The target is a NIPSNAP domain-containing protein from Mycobacterium grossiae.

Target sequence: MLELRIYTLVSTPAMSTYTNEFWPRHAESLLAFGIVVRGVWADVGTDARRVLAIVEYPPDEDPGEVADRYRRSPAFASDHAHFDASLIASTETRRVDSVLDRPAQRAGRYSR

Starting binder sequence: SEEQVRLYRQYWRLLKRWARAWERLQRLEAAGDDAAAARRRSDRIGRRVMRLFDRLEAELGPPDPDEFIRLRT

A model of the two together, with the target as the first chain:
Amino acid sequence: MLELRIYTLVSTPAMSTYTNEFWPRHAESLLAFGIVVRGVWADVGTDARRVLAIVEYPPDEDPGEVADRYRRSPAFASDHAHFDASLIASTETRRVDSVLDRPAQRAGRYSR
Amino acid sequence: SEEQVRLYRQYWRLLKRWARAWERLQRLEAAGDDAAAARRRSDRIGRRVMRLFDRLEAELGPPDPDEFIRLRT
């Protein structure tokens, strides 16, 4: 199951801190729970403050149970102790499905 | 509510203590040093954190970073 996460940071410097310092550590912690960070993207522009992430939950587990295990773990505590969460102005999460996901498949599959 | 904000702040304070205790445990284990006392401390603090987690879950629904961030503001 894929989950889209959209974060709005309070400022562009906060967005940069979030992407450069928090997400590499967070992605490593999540992997220990079988949660794969598929990608993290930062918005661009003069007043850019958004970060998008797509994470994939293990296919044979309930995503709610997996997320609960992480939130109850010392890895969660460690990840969030080192980032000032007040720098996040808002968050949004949505379940999504893959419709087209093909950067590596163009030459072998694409005949049209 | 004011009571929910107090519980959230208490949870946040204990969460930071747990993070420090666990990180010390990780350093001792990585160094090959005796980590038994550090493990007991990390587990003890973790149980206290989980008790607050359960109270917050009962009052606010499943804990979520979005909910905790909003409670701080």

All structures and binding changes described here come from computational prediction, not from laboratory measurement.

The first candidate combines E23D, F53W and D54M. In the starting binder, E23 on helix 1 forms a salt bridge with target R25 and hydrogen bonds with S78 and H82. On helix 2, F53 lies against target R71 and R72, and D54 pairs with that same R72. Predicted affinity decreases sharply, and the binder can no longer be placed reliably. Shortening one acid and removing another may break both ionic anchors, though no single substitution can be blamed.

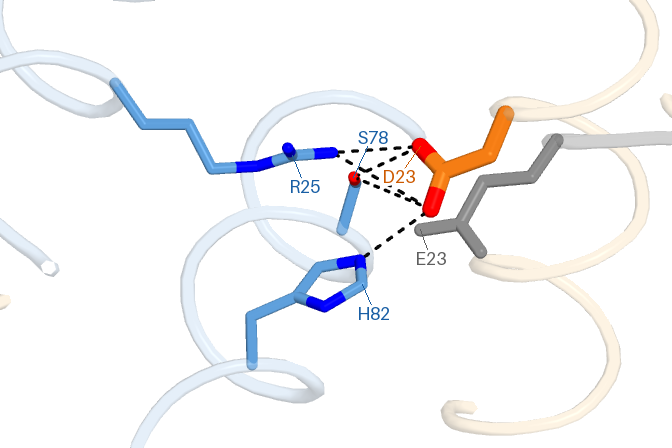
Binder substitution E23D beside target R25, S78 and H82, with the old side chain in gray, the new one in orange and target residues in blue. Here and below, any dashes link polar atoms that lie close in one sampled model; only those that persist from model to model count as bonds in the text.

The next candidate makes L15F, A19M and E57A. On binder helix 1, L15 rests on target F76 and A77, and A19 on A77. On helix 2, E57 pairs with target R72 but sits near the like-charged D68. The set is predicted to be very damaging. The binder docks differently: F15 meets target F33, M19 grazes E61 and R69, and A57 has no lasting partner. The larger helix 1 side chains may not fit around target A77.

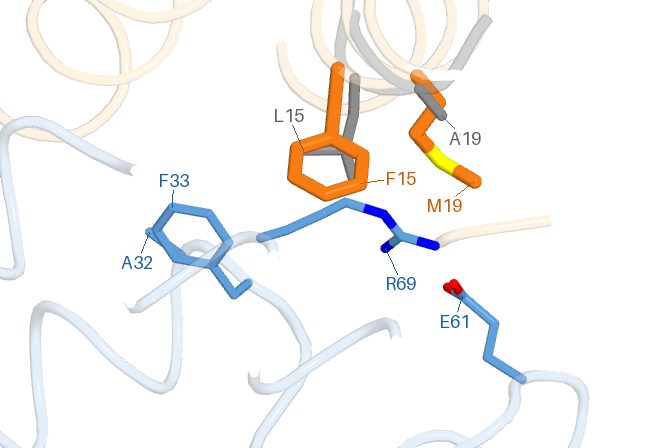
L15F and A19M with target A32, F33, E61 and R69, the earlier binder superimposed on the candidate's pose.

L15K alone puts a charge in place of the binder leucine that covers target F76 and A77. It ranks worse. The lysine still reaches both residues, but binder W18 loses target A77, F53 loses target R71, and the binder's own R72 loses its salt bridge to target D84. Lysine's carbon chain probably imitates leucine only in part on this nonpolar patch.

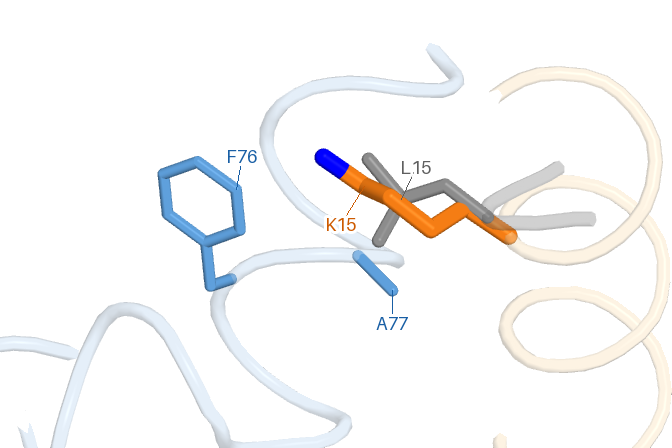
L15K next to target F76 and A77.

W12T, K16Y and W18D all fall on binder helix 1, where W12 leans on target H80, K16 on A81, and W18 on S73, P74 and A77. Together they are predicted to be very harmful, and no dependable complex emerges. Replacing two tryptophans with small polar residues likely removes much of the buried surface, while the tyrosine's effect cannot be separated out.

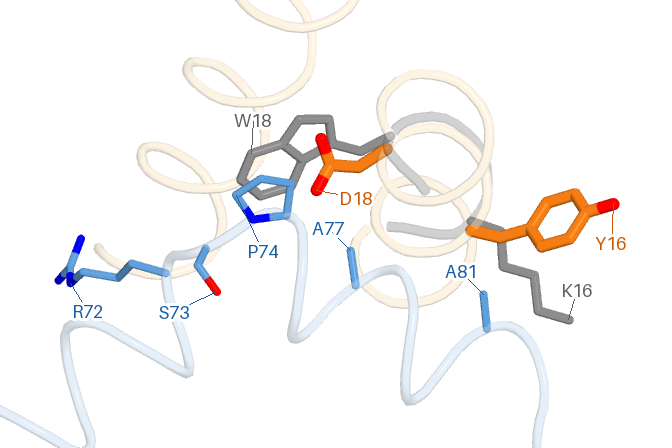
W18D and K16Y overlaid on the earlier design's pose, with target R72, S73, P74, A77 and A81.

E23I replaces the binder glutamate that links target R25, S78 and H82. Predicted affinity decreases steeply. The isoleucine only brushes S78, and the salt bridge and hydrogen bonds are gone. This site appears to need a long polar side chain, and a branched hydrocarbon offers those target residues no bonding partner.

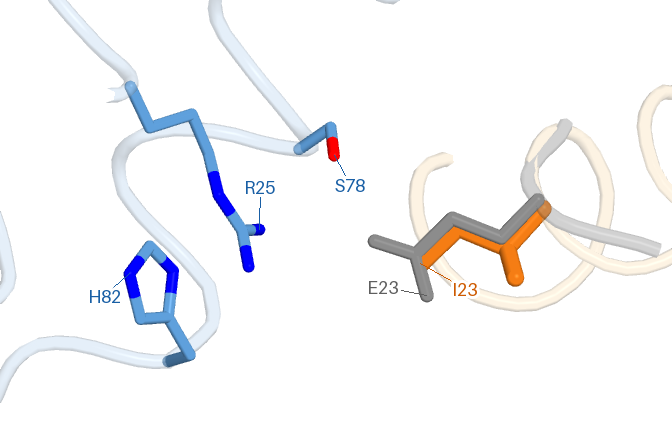
E23I beside target R25, S78 and H82.

Another candidate joins Y11Q, A19I and D54F. Binder Y11 makes glancing contact with target F76, A19 sits against A77, and D54 pairs with target R72. It ranks far worse, with no trustworthy placement. Crowding at position 19 and the loss of the acid at 54 are both plausible causes.

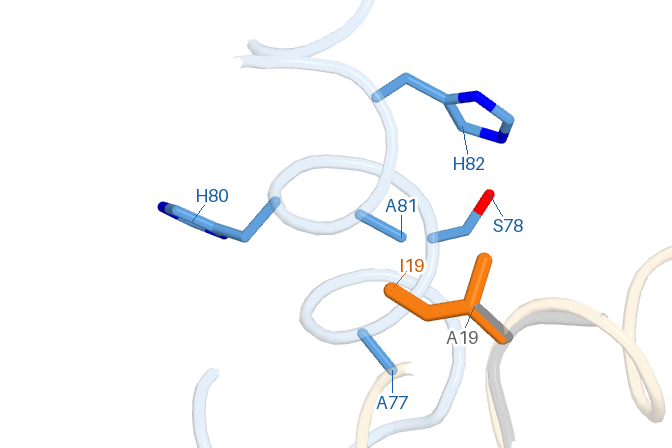
A19I overlaid on the earlier design's pose, among target A77, S78, H80, A81 and H82.

A19P changes only the alanine that faces target A77 from within binder helix 1. It is predicted to be highly damaging, and the binding mode becomes uncertain. Proline lacks the backbone NH needed for helical hydrogen bonding, so it may distort the helix, and its ring also demands more room than a methyl group.

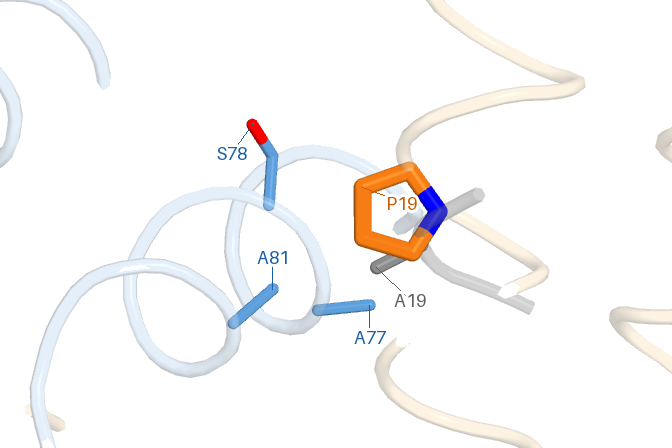
A19P near target A77, S78 and A81.

I69V trims a residue on binder helix 3 that touches target A85 and I88. This substitution is predicted to be advantageous, and it is carried forward in the best design so far. V69 keeps the contact with I88 but not with A85. Nearby, binder R72 gives up its salt bridge with target D84, settles against S86 and hydrogen bonds to the backbone of S86 and I88. The smaller side chain may let this end of the binder seat more comfortably.

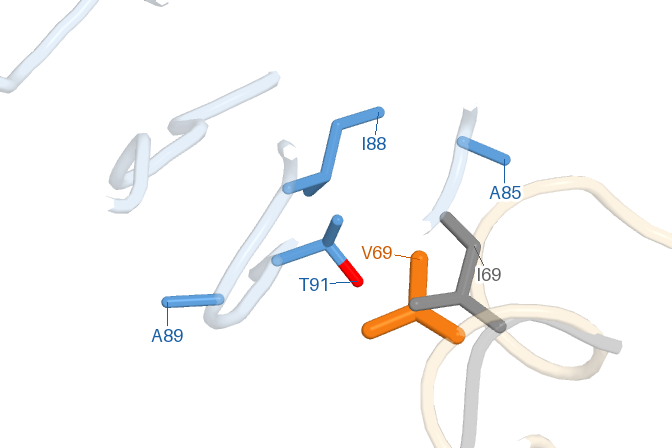
I69V with target A85, I88, A89 and T91.

On that background come L15Q, E23H and F53W. Binder L15 covers target F76 and A77, E23 bonds to R25, S78 and H82, and F53 lies along target R71 and R72. The combination ranks much worse and yields no credible docking. Glutamine brings polarity to a nonpolar patch, histidine lacks the negative charge that suits R25, and tryptophan adds bulk, so any of them could contribute.

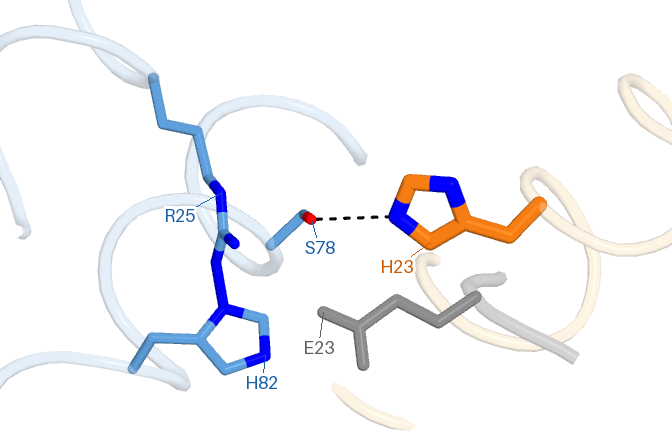
E23H beside target R25, S78 and H82.

L15T, A19S and R70Y are tried together. Binder L15 contacts target F76 and A77, A19 now contacts both A77 and S78, and R70 on helix 3 has no consistent partner. Predicted affinity decreases greatly. T15 keeps A77 but loses F76, S19 only skims A77, S78 and A81, and Y70 stays out of contact. The hydroxyl-bearing replacements seem to loosen the nonpolar fit of helix 1.

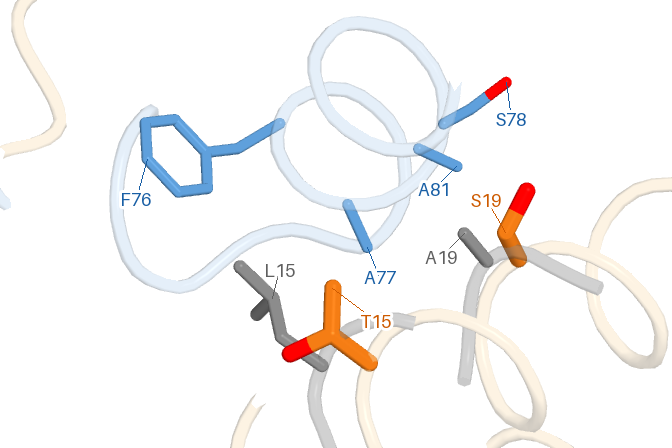
A19S and L15T facing target F76, A77, S78 and A81.

The following candidate carries W12R, W18F and R47D. Binder W12 rests on target H80 and W18 spans S73, P74 and A77, while R47 on helix 2 makes no regular contact. These substitutions are predicted to be strongly harmful. R12 hydrogen bonds to the backbone of target H80, F18 keeps P74 and A77 but loses S73, and D47 finds no partner. Binder A19 also loses A77, and binder R72 its bond to I88. One new hydrogen bond probably cannot make up for the lost tryptophan surface.

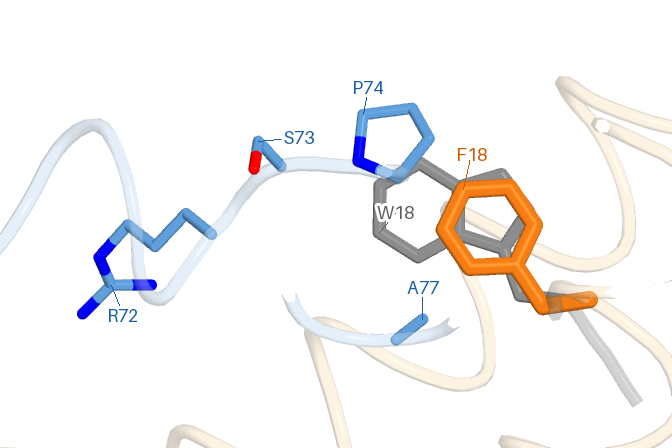
W18F against target R72, S73, P74 and A77.

E23R, P63K and F68L touch separate parts of the binder. E23 bonds to target R25, S78 and H82, the loop residue P63 makes a backbone hydrogen bond to R71, and F68 on helix 3 lies against F76. The candidate ranks worse. The binder shifts: R23 bonds only to H82, K63 loses contact, L68 just reaches R71, and binder R72 lets go of S86 and I88. Arginine may be repelled by target R25, although its length and polarity seem to preserve part of the glutamate's role.

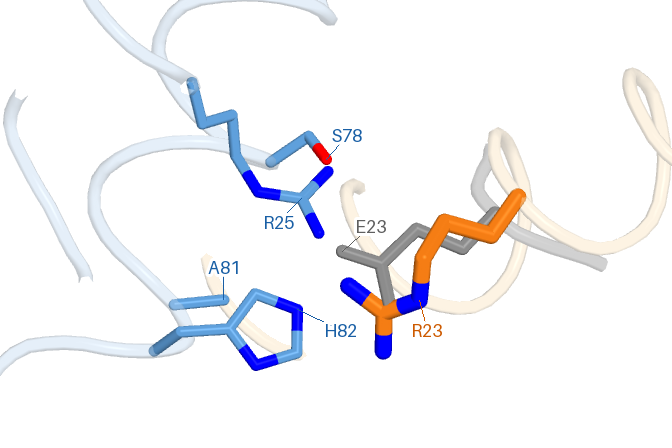
E23R with target R25, S78, A81 and H82.

Next are D54F, F68L and R72K. Binder D54 pairs with target R72, F68 contacts F76, and binder R72 lies against S86 and I88 and bonds to their backbone. Predicted affinity decreases by a wide margin. F54 touches target R72 but cannot form a salt bridge, L68 has no stable contact, and K72 only grazes A85 and S86. Lysine keeps the charge, but probably cannot reproduce the spread of hydrogen bonds that arginine provides.

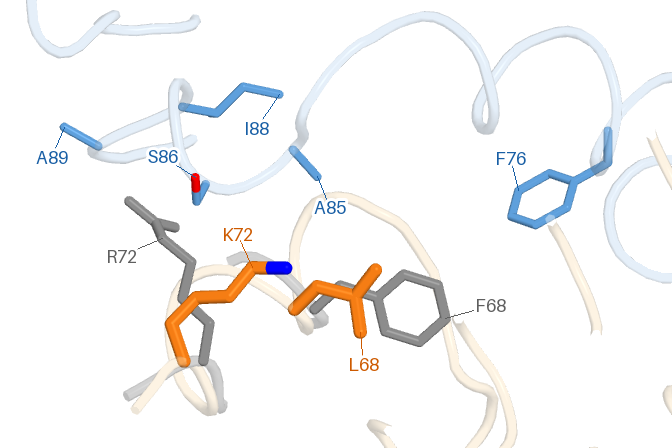
R72K and F68L near target F76, A85, S86, I88 and A89.

L15Y, P63A and R70E alter the binder leucine on target F76 and A77, the proline whose backbone bonds to R71, and an arginine with no settled partner. The group is predicted to be severely damaging, leaving the binder's position unresolved. Tyrosine may be too large and polar for the leucine's site, and alanine may make the loop more flexible, but neither effect is isolated.

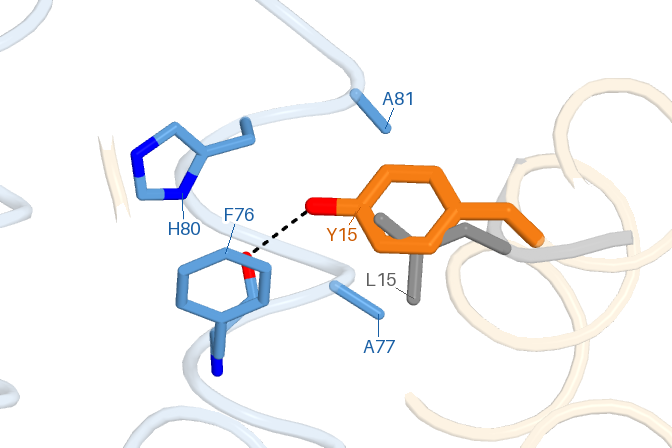
L15Y among target F76, A77, H80 and A81.

M50L, F53L and E67D come as a set. On binder helix 2, M50 touches target R72 and F53 touches R71 and R72, while E67 on helix 3 has no persistent contact. The set is predicted to be helpful, and all three substitutions join V69 in the best design so far. The binder shifts, both leucines lie against target R72, and D67 remains out of contact. Binder E57 gains a salt bridge with target R71. Compact leucines may give that arginine room to reach the glutamate, though the credit belongs to the group.

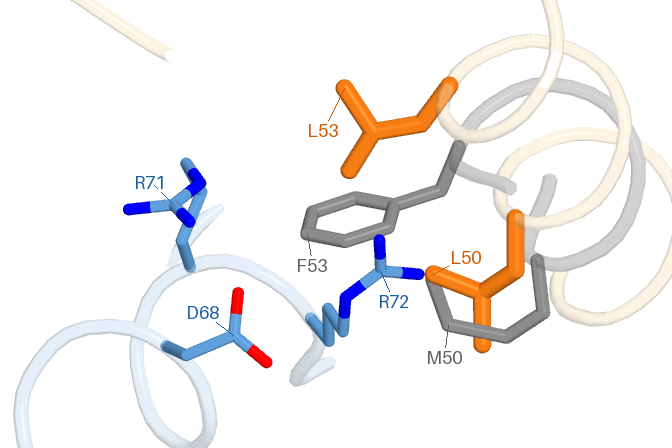
F53L and M50L beside target D68, R71 and R72.

A19V enlarges the binder alanine that sits against target A77. It ranks far worse, and no convincing complex is found. Since this modest enlargement is the only change, the binder and target helices probably approach too closely here to admit a branched side chain. Valine is also less favorable than alanine in a helix.

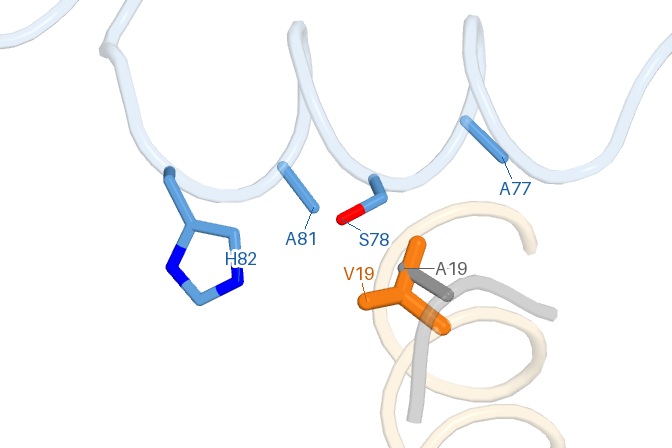
A19V near target A77, S78, A81 and H82.

E57Q neutralizes the binder glutamate that pairs with target R71 and R72 and lies close to D68. It is predicted to be tolerated, ranking about the same, and the best design so far keeps E57. Q57 hydrogen bonds to target R72, and binder L53 gains contact with R71. Relief from repulsion by D68, along with these contacts, may offset the lost salt bridges.

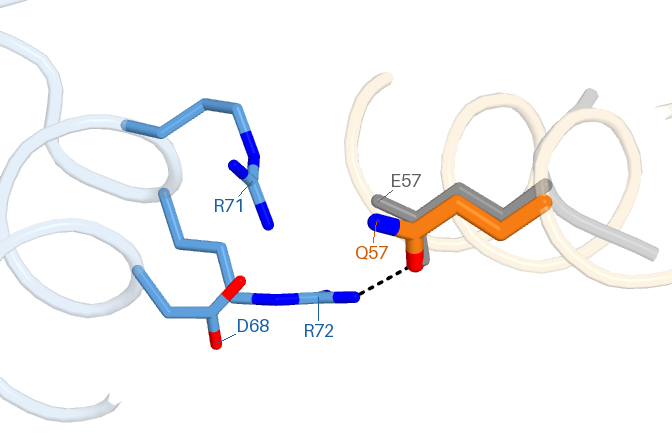
E57Q with target D68, R71 and R72.

Y11F, D66R and R72K are applied together. Binder Y11 lightly touches target F76, D66 on helix 3 lightly touches T91, and binder R72 rests on S86. Predicted affinity decreases drastically, and the docking becomes unreliable. These modest contacts do not explain so large a loss. R72K also appears in an earlier unfavorable candidate, but is never tested alone.

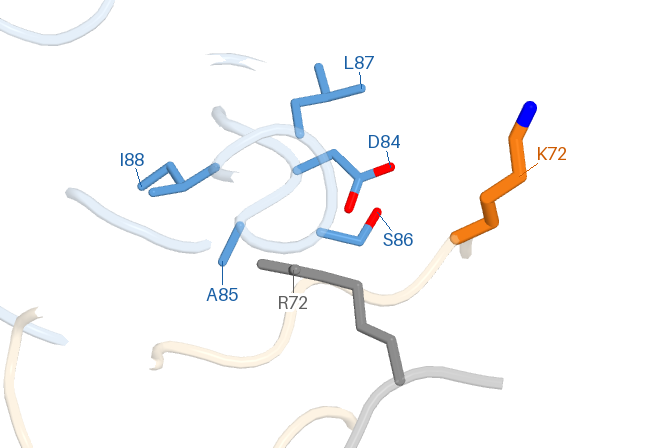
R72K overlaid on the earlier design's pose, with target D84, A85, S86, L87 and I88.

W18I replaces the binder tryptophan that now stretches across target R72, S73, P74 and A77. It is predicted to be very harmful, with no well-defined bound position. Isoleucine is hydrophobic too, so the site likely depends on the breadth of the flat indole ring. That fits the poor showing of the candidates containing aspartate or even phenylalanine here.

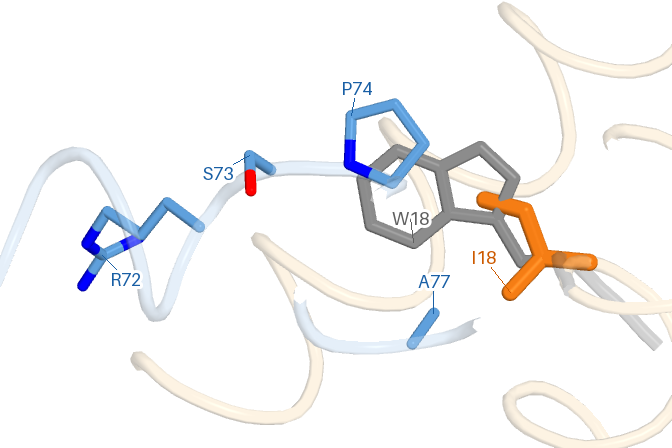
W18I overlaid on the earlier design's pose, with target R72, S73, P74 and A77.

The best design overall carries M50L, F53L, E67D and I69V. It ranks better than the starting binder, and its interface is predicted with confidence.

Final binder sequence: SEEQVRLYRQYWRLLKRWARAWERLQRLEAAGDDAAAARRRSDRIGRRVLRLLDRLEAELGPPDPDDFVRLRT

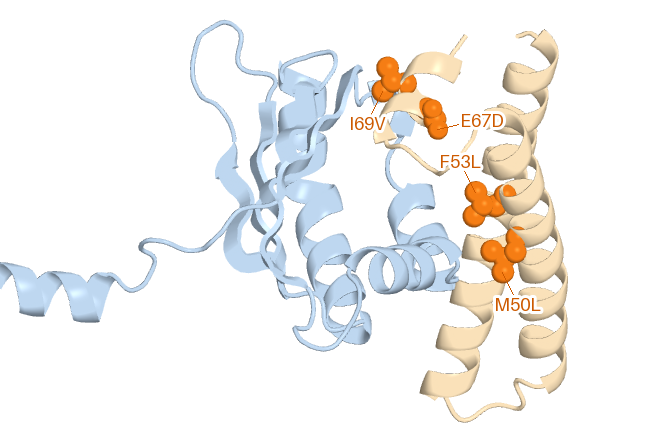
The whole final complex, with the target in pale blue, the binder in pale orange and the side chains that differ from the start as orange spheres.

For this target, the predictions favor a binder helix laid closely along the surface from R72 to H82. They favor leucine at binder position 15 over target F76 and A77, a broad tryptophan at 18 across R72 to A77, and a small alanine at 19 against A77. At 23 they favor a glutamate that reaches target R25, S78 and H82. Single substitutions support each of these choices. Binder W12 on target H80 and A85, K16 on A81, and W22 on P74, A75 and S78 complete this face, although the first two are changed only in groups and W22 is untested.

Around target R71 and R72, the predictions favor leucines at binder positions 50 and 53, introduced together with D67, and an aspartate at 54, whose support comes only from combined changes. Position 57 accepts either glutamate or glutamine. Toward the binder's C terminus, valine is favored over isoleucine at 69, and the best design retains P63 against target R71 and binder R72 against S86.

The changes to avoid, on these predictions, are a charge at binder position 15, a smaller side chain at 18, anything bulkier or helix-breaking at 19, and a nonpolar residue at 23. The computed gains come from conservative substitutions on helices 2 and 3 that leave helix 1 intact.